Target, a 6-hydroxymethyl-7,8-dihydropterin pyrophosphokinase from Sulfolobales (possibly one domain of it): MNMKIKNDYVEKLNIIRDKRVAVVGAGPNLVSVNEISEDLIISADGATNFLYEHGIIPDIIVTDLDGISVFPEESIYVVHAHGDNIRKLYKVNNMKIVIGSAQVFPFGNIHLFGGFTDGDRAVILAKLFKAKEIVLYGMDFDSGYVGKYSKPYYEQNLPANWVKRNKLKIAKQIIEQVLSKDL

Starting binder, a nanobody of 125 residues: QVQLVESGGGLVQAGGSLRLACIASGRIRNNYVMAWFRQAPGKEREFVAAILLATGTTYYGESVKGRFTISRDNAKNTVYLQMNRLKPEDTAVYFCAAGRVRRFTYDPPEYYDFWGQGTQVTVSS

The two are predicted to dock like this:
């Protein structure tokens, strides 16, 4: 049995401390990004595919396994497992450094600090590990669309249905609250 | 820390070929881009070619497209520039450069963190 998820793996996330951190989501405006100059890059799920296509390997990847289709060996993975993604857990076999989201996010604050999407979980992660600055890319929650990179089989940005729009609204509220807190 | 050493420069007649090599010492990772630049006397440093180490994707300056080829040998930690159909206008000091991939363009020299000493290429008519 491989013991990839350990306390010393969680301590690798201390590379976030005092860094300017880019959090990269798979929202519709991701395709318009032409530069990411921050010290450290955290990608959310399918945004990883976009970055990899352009030769950028994220330092940390936050994923529920739904949108990701590439697995850079060098990256630290924070994997959120839930009932809906059990069939995709085989993807973890392609990952070297894996941390379960339950090891990172505070007990008892699931709605606020456990995140609702991979994007908001990535922002929370950067805050918890004391990023100096957090800059968001591909996190356009008000567009009315889901991004091309949100799923590996999408060929373009698509209109968001009302369920998805509500999910994005909640994610936006979480991110705004986390970024506004004096943590 | 990366150190870069160029080799393969020299004197060649117009229409000829040369192959430059850039040997990297230290740890080169897949998140790097490696590139060639050149500088002729009295001119600014000009982008020649780049290769993304993660994907193998290559880019070329307009003045060399179709004549020059950048390639990589992972086993030797080496990047090559094959220069064919050389012209007197190709005369310059050629520099190898490396940097972390942070941007989606590769021609500004300020995007590169490490530079070699350069190797002279002279094309006689």
């Amino acid at each position: 049995m491989n013991m990839k998820i350990k306390n010393d793996y969680v301590e690798k996330l201390n590379i976030i401390r005092d860094k300017r951190v880019a959090v990269v989501g798979a929202g519709p405006n991701l395709v318009s990004v032409n530069e990411i100059s921050e010290d450290l890059i955290i990608s959310a799920d399918g945004a990883t595919n976009f970055l990899y296509e352009h030769g950028i390997i994220p330092d940390i990847i936050v994923t529920d396994l739904d949108g990701i289709s590439v697995f850079p060996e060098e990256s630290i993975y924070v994997v959120h497992a839930h009932g809906d993604n059990i069939r995709k857990l085989y993807k973890v076999n392609n990952m070297k450094i894996v941390i379960g989201s339950a090891q990172v996010f505070p007990f008892g604050n699931i709605h606020l600090f456990g995140g609702f999407t991979d994007g908001d979980r990535a922002v929370i992660l950067a805050k918890l590990f004391k990023a100096k600055e957090i800059v968001l890319y591909g996190m356009d929650f008000d567009s009315g669309y889901v991004g091309k990179y949100s799923k590996p089989y999408y060929e373009q940005n698509l209109p968001a249905n009302w369920v998805k729009r509500n999910k994005l609204k909640i994610a936006k509220q979480i991110i705004e609250q986390v970024l506004s807190k004096d943590l | 820390q990366v150190q870069l050493v160029e080799s393969g420069g020299g004197l060649v007649q117009a229409g000829g070929s040369l192959r430059l090599a850039c040997i990297a010492s230290g740890r080169i990772r897949n998140n790097y881009v490696m590139a060639w630049f050149r500088q002729a006397p009295g001119k600014e440093r000009e982008f020649v070619a780049a290769i993304l180490l993660a994907t193998g994707t290559t880019y070329y300056g307009e003045s060399v497209k179709g004549r020059f080829t950048i390639s990589r040998d992972n086993a030797k930690n080496t990047v090559y520039l094959q220069m064919n159909r050389l012209k007197p206008e190709d005369t310059a000091v050629y520099f190898c450069a490396a940097g972390r991939v942070r941007r989606f363009t590769y021609d500004p020299p300020e995007y590169y963190d490490f530079w070699g000493q350069g190797t002279q290429v002279t094309v006689s008519s």

The site on the target includes the helical residues F50, Y52, E53 and H54, together with loop residues V33 to D39, G55 to I57, and E74. Numbering runs sequentially along each chain, with no antibody scheme. Every structure and binding outcome here is a model's prediction, and none is an experimental measurement. Each candidate adds mutations to the parent sequence, the best design so far, and is compared with it.

Q: What does R102D do in the nanobody's CDR3?

A: It makes a poorer predicted binder. The mutation swaps a long, positive side chain for a short, negative one. Neither the starting design nor this candidate settles reliably on the target, so contacts cannot explain the difference.

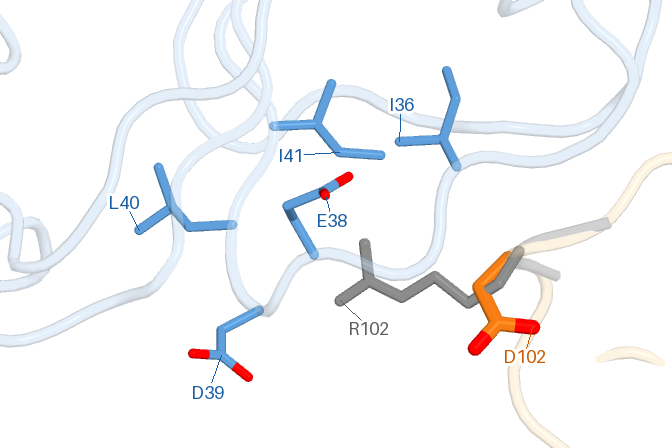
R102D near target I36, E38 and D39, with the old side chain in gray, the new one in orange and target residues in blue. The close-ups each come from a single predicted structure, whose polar contacts are dashed; the description keeps to bonds found in a majority of the models.

Q: How does A54D fare in CDR2?

A: This candidate is a poorer predicted binder than the parent sequence. Aspartate puts a charge where there was only a methyl group, but the placement is uncertain with either residue, so the cause is unknown.

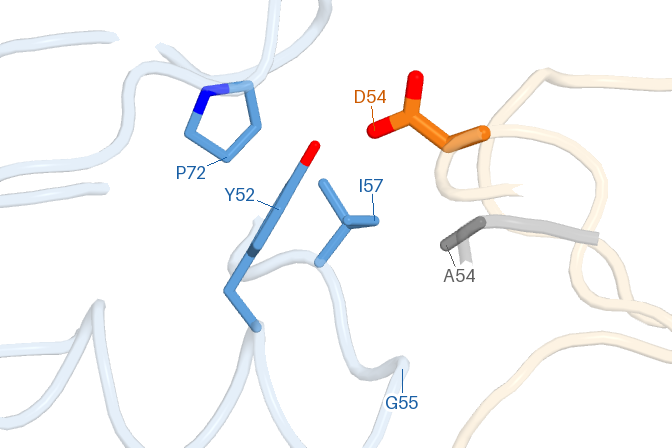
A54D with target Y52, G55 and I57.

Q: What about V101P in CDR3?

A: The result is a poorer predicted binder. Proline restricts the backbone and removes a hydrogen-bond donor, although without a dependable pose neither effect can be blamed.

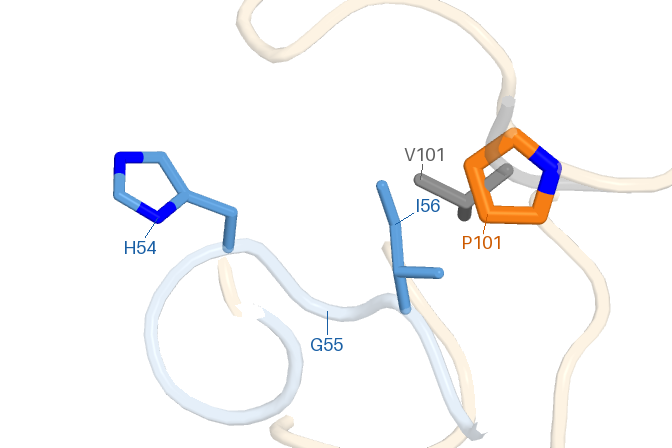
V101P beside target H54, G55 and I56.

Q: And V101M, at the same position?

A: Methionine also gives a poorer predicted binder. It is longer and more flexible than valine, and the binding position remains unresolved. Valine stays.

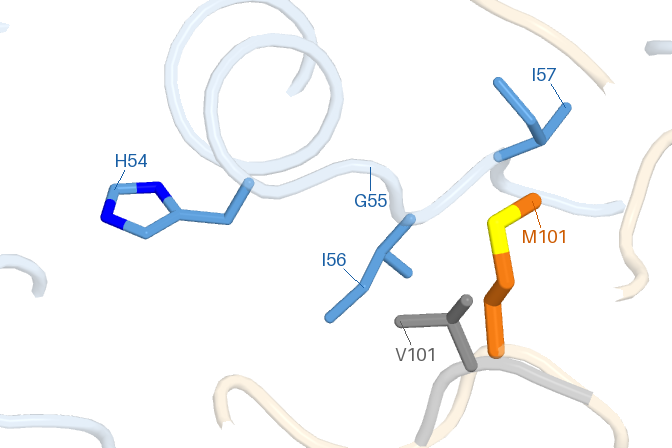
V101M with target H54, G55, I56 and I57.

Q: What follows from R103Y in CDR3?

A: A poorer predicted binder follows. An aromatic ring replaces a positive charge, and there are no trustworthy contacts to compare before and after.

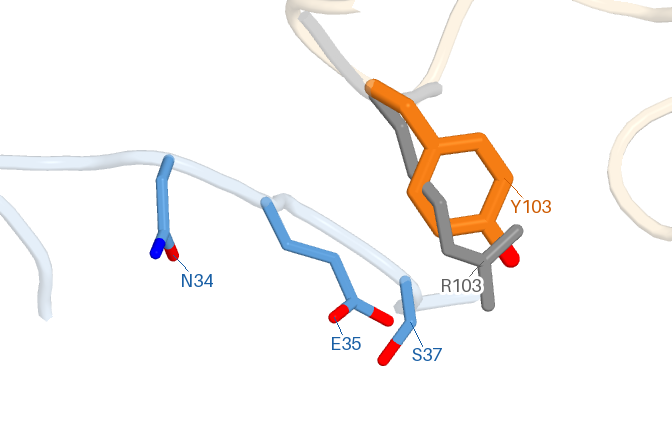
R103Y near target N34, E35 and S37.

Q: How does R102N compare with the parent sequence?

A: It is a poorer predicted binder, still with no settled pose. Both the neutral and the acidic replacement shorten the side chain and remove arginine's positive charge, so either feature might matter.

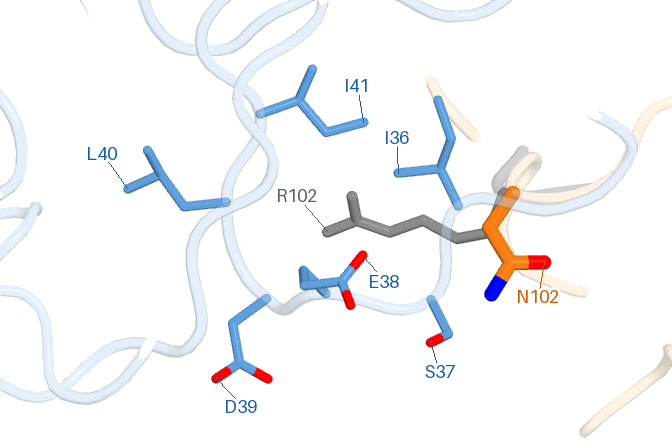
R102N with target I36, S37, E38 and D39.

Q: What happens with N30T+F104L, in CDR1 and CDR3?

A: The pair yields a poorer predicted binder. One mutation trades an amide for a hydroxyl, and the other trades an aromatic ring for a branched hydrocarbon. The pose stays uncertain, and their effects cannot be separated.

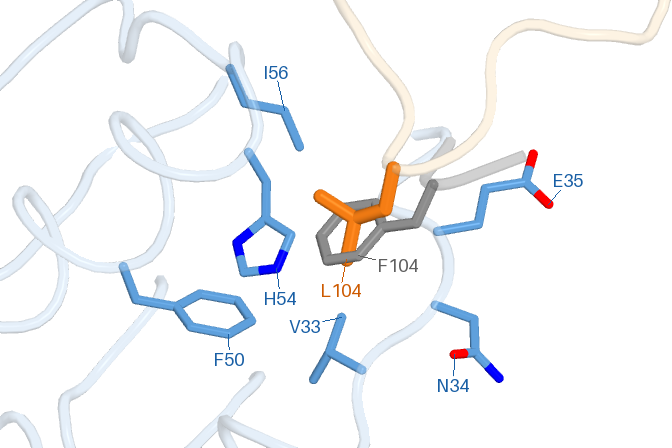
The F104L mutation beside target V33, N34, F50, H54 and I56.

Q: What does G99A do near the start of CDR3?

A: It produces a better predicted binder, and this candidate becomes the parent sequence. The nanobody now takes a defined position on the target, yet its A99 makes no consistent contact there. The benefit is probably indirect: alanine allows fewer backbone conformations than glycine and may steady the loop.

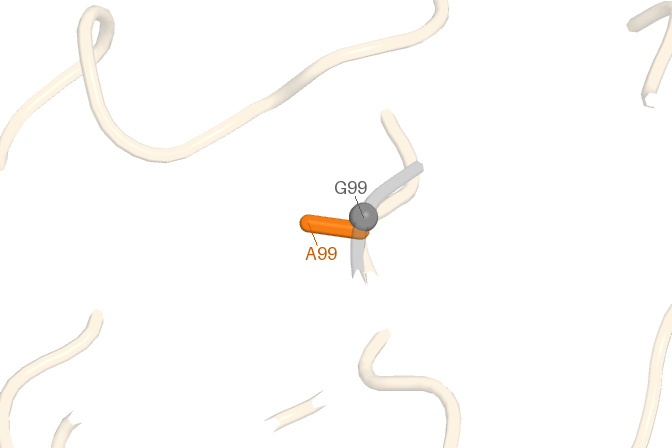
G99A, with no target residue close enough to be drawn.

Q: How does F104Y+Y106M fare in CDR3?

A: This is a poorer predicted binder. In the parent sequence, F104 rests against target V33, N34, F50, H54 and I56, and shares a backbone-to-backbone hydrogen bond with N34. Nanobody Y106 hydrogen-bonds to the backbone of target H54.

With both mutations, the defined pose is lost. An added hydroxyl at 104 may suit those largely nonpolar surroundings badly, or methionine may be unable to replace the hydrogen bond at 106. The pair cannot tell us which, and both original residues stay.

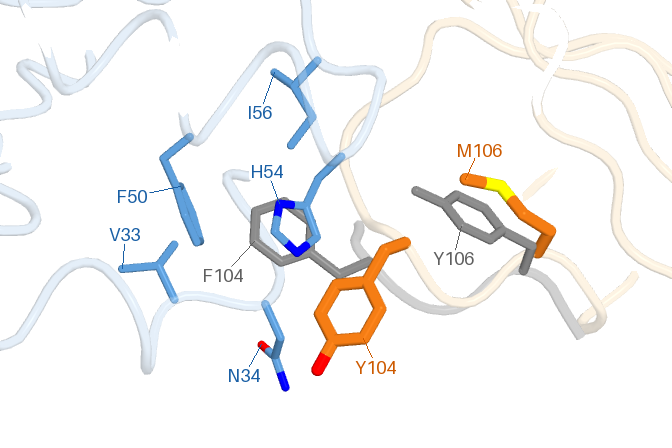
F104Y+Y106M with target V33, N34, F50, H54 and I56.

Q: What comes of T55N in CDR2?

A: The candidate is a far better predicted binder and takes over as the parent sequence. Threonine only lay against target Y52. Asparagine keeps that contact and adds hydrogen bonds to the backbone of target Y52 and E53, while nanobody L52 and A54 both come into contact with target G55.

An amide reaches farther than threonine's hydroxyl, and backbone groups at the end of a helix often have hydrogen-bonding capacity to spare. Asparagine plausibly uses them to anchor CDR2 and bring its neighbors closer.

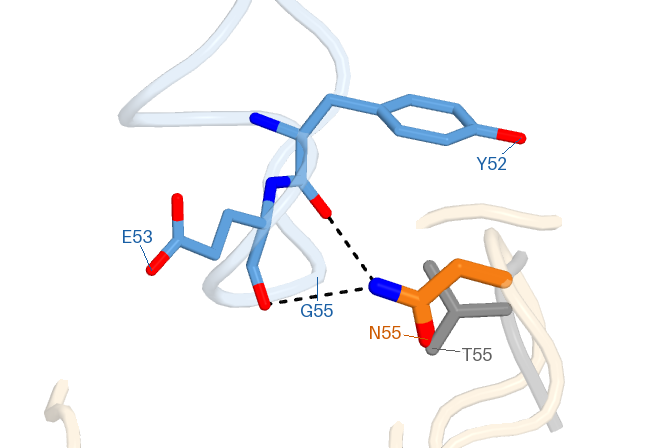
T55N alongside target Y52, E53 and G55.

Q: What is the effect of N30R+R103H, in CDR1 and CDR3?

A: Together they make a better predicted binder, and both are carried forward. Nanobody N30 touched and hydrogen-bonded to target E74. The longer, positive R30 forms a salt bridge with E74, hydrogen-bonds to target Y52 and lies along target I57.

At 103, histidine gives up arginine's salt bridge with target E35 but still touches that residue, and nanobody F104 gains a contact with target I36. Either mutation could account for the improvement, since neither is tested alone.

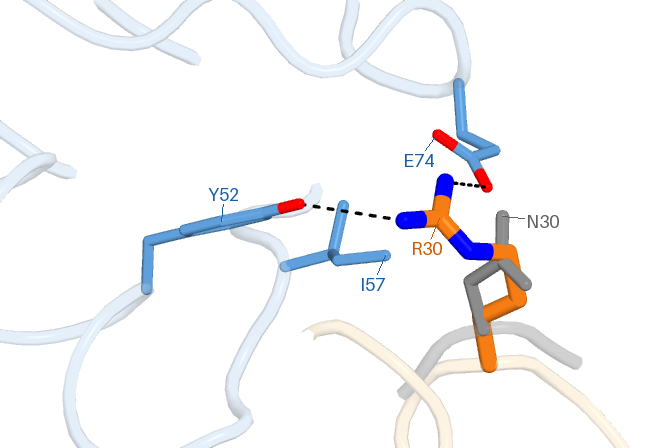
The N30R mutation with target Y52, I57 and E74.

Q: How does F104M compare in CDR3?

A: It is about as good a predicted binder as the parent sequence, which keeps F104. Methionine touches the same target residues, V33, N34, I36, F50, H54 and I56, and preserves the backbone hydrogen bond with N34. Elsewhere, nanobody A54 gains contact with target Y52, and R100 loses its hydrogen bond to the backbone of target D39.

An aromatic ring therefore seems dispensable if a bulky nonpolar side chain covers the same patch. Leucine and tyrosine came only with other mutations, so their own fit remains unknown.

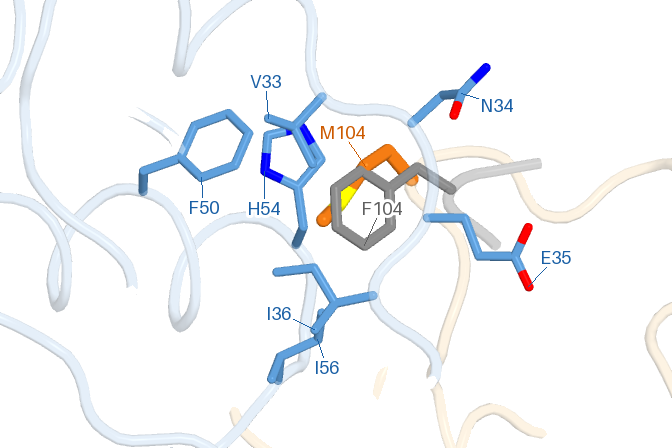
F104M among target V33, N34, I36, F50, H54 and I56.

Q: What does L52F do in CDR2?

A: Phenylalanine here makes a poorer predicted binder. Leucine touches target H54 and G55, whereas the larger ring touches only G55. Nanobody Y106 also loses its hydrogen bond to the backbone of target H54. The rigid ring may fit this spot less well and disturb the neighboring CDR3, so leucine stays.

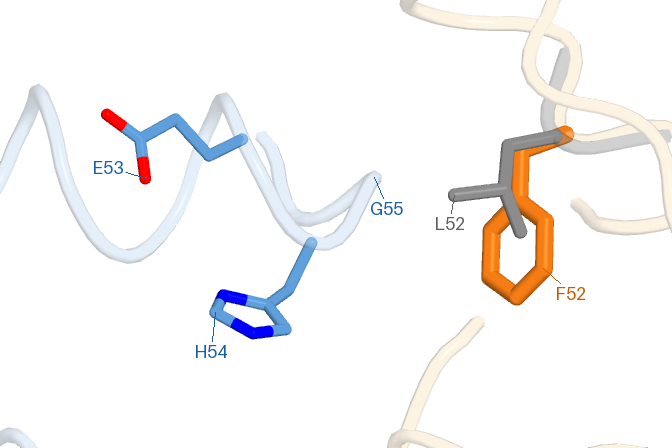
L52F next to target E53, H54 and G55.

Q: What about H103T in CDR3?

A: The mutation leads to a poorer predicted binder. Threonine touches target E35 as histidine does, but nanobody F104 no longer reaches target I36. This suggests that residue 103 matters partly through how it positions its neighbor.

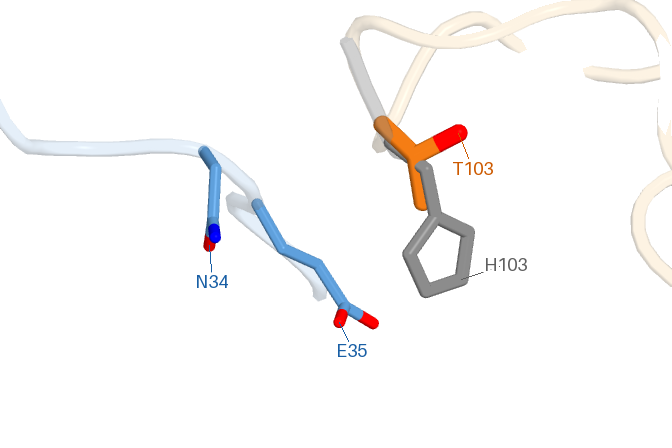
H103T with target N34 and E35.

Q: How does H103Q fare?

A: It too is a poorer predicted binder. Glutamine keeps the contact with target E35 and even adds a hydrogen bond to it. However, nanobody F104 again loses target I36, and Y106 loses its bond to the backbone of target H54. Histidine may support the loop's arrangement better than either threonine or glutamine, and one new hydrogen bond apparently does not make up for that.

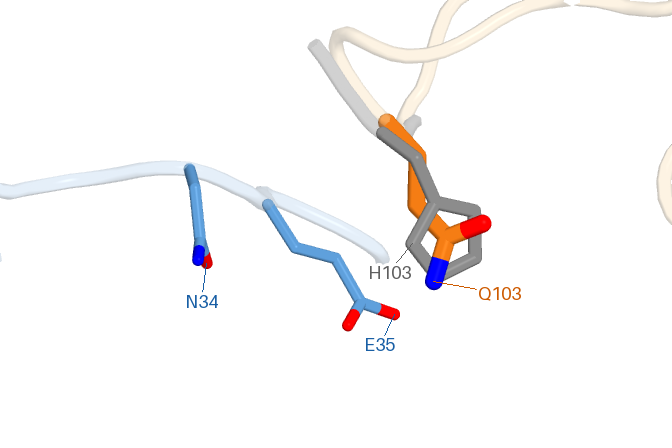
H103Q beside target N34 and E35.

The best design overall carries N30R+T55N+G99A+R103H. It has a confidently modelled interface and is a far better predicted binder than the starting nanobody.

Final sequence: QVQLVESGGGLVQAGGSLRLACIASGRIRRNYVMAWFRQAPGKEREFVAAILLANGTTYYGESVKGRFTISRDNAKNTVYLQMNRLKPEDTAVYFCAAARVRHFTYDPPEYYDFWGQGTQVTVSS

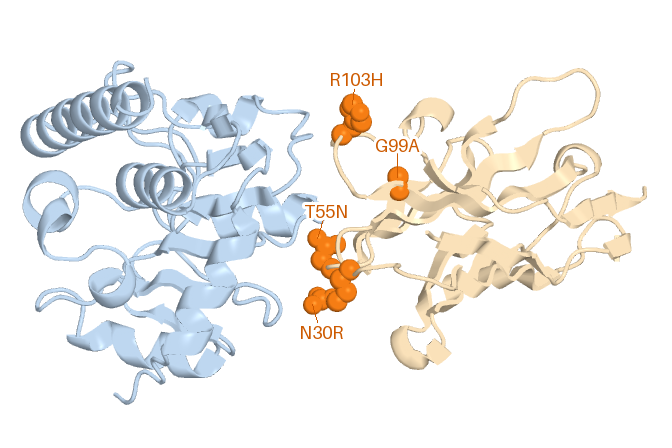
The whole final complex, with the target in pale blue, the nanobody in pale orange and the side chains that differ from the start as orange spheres.

Against this target, the predictions favor a bulky nonpolar side chain at nanobody position 104, phenylalanine or methionine, covering the patch around target V33, I36, F50, H54 and I56. They also favor hydrogen bonds to the target's backbone. In the final model, the nanobody's F104 and R102 pair their backbones with target N34 and I36, its R100 reaches D39, and its Y106 reaches H54. Asparagine at nanobody position 55, bonding to the backbone of target Y52 and E53, brings the largest predicted gain.

Around these anchors, the predictions favor leucine at nanobody position 52, against target H54 and G55, and alanine over glycine at 99, probably for loop shape. Arginine at 30, facing target E74, and histidine at 103, beside target E35, are favored as a pair.

The predictions argue against phenylalanine at nanobody position 52, threonine or glutamine at 103, and the combination F104Y+Y106M. They also favor keeping the nanobody's A54, V101 and R102, though that evidence comes from candidates with uncertain poses. A new contact is best judged together with what happens to the contacts around it.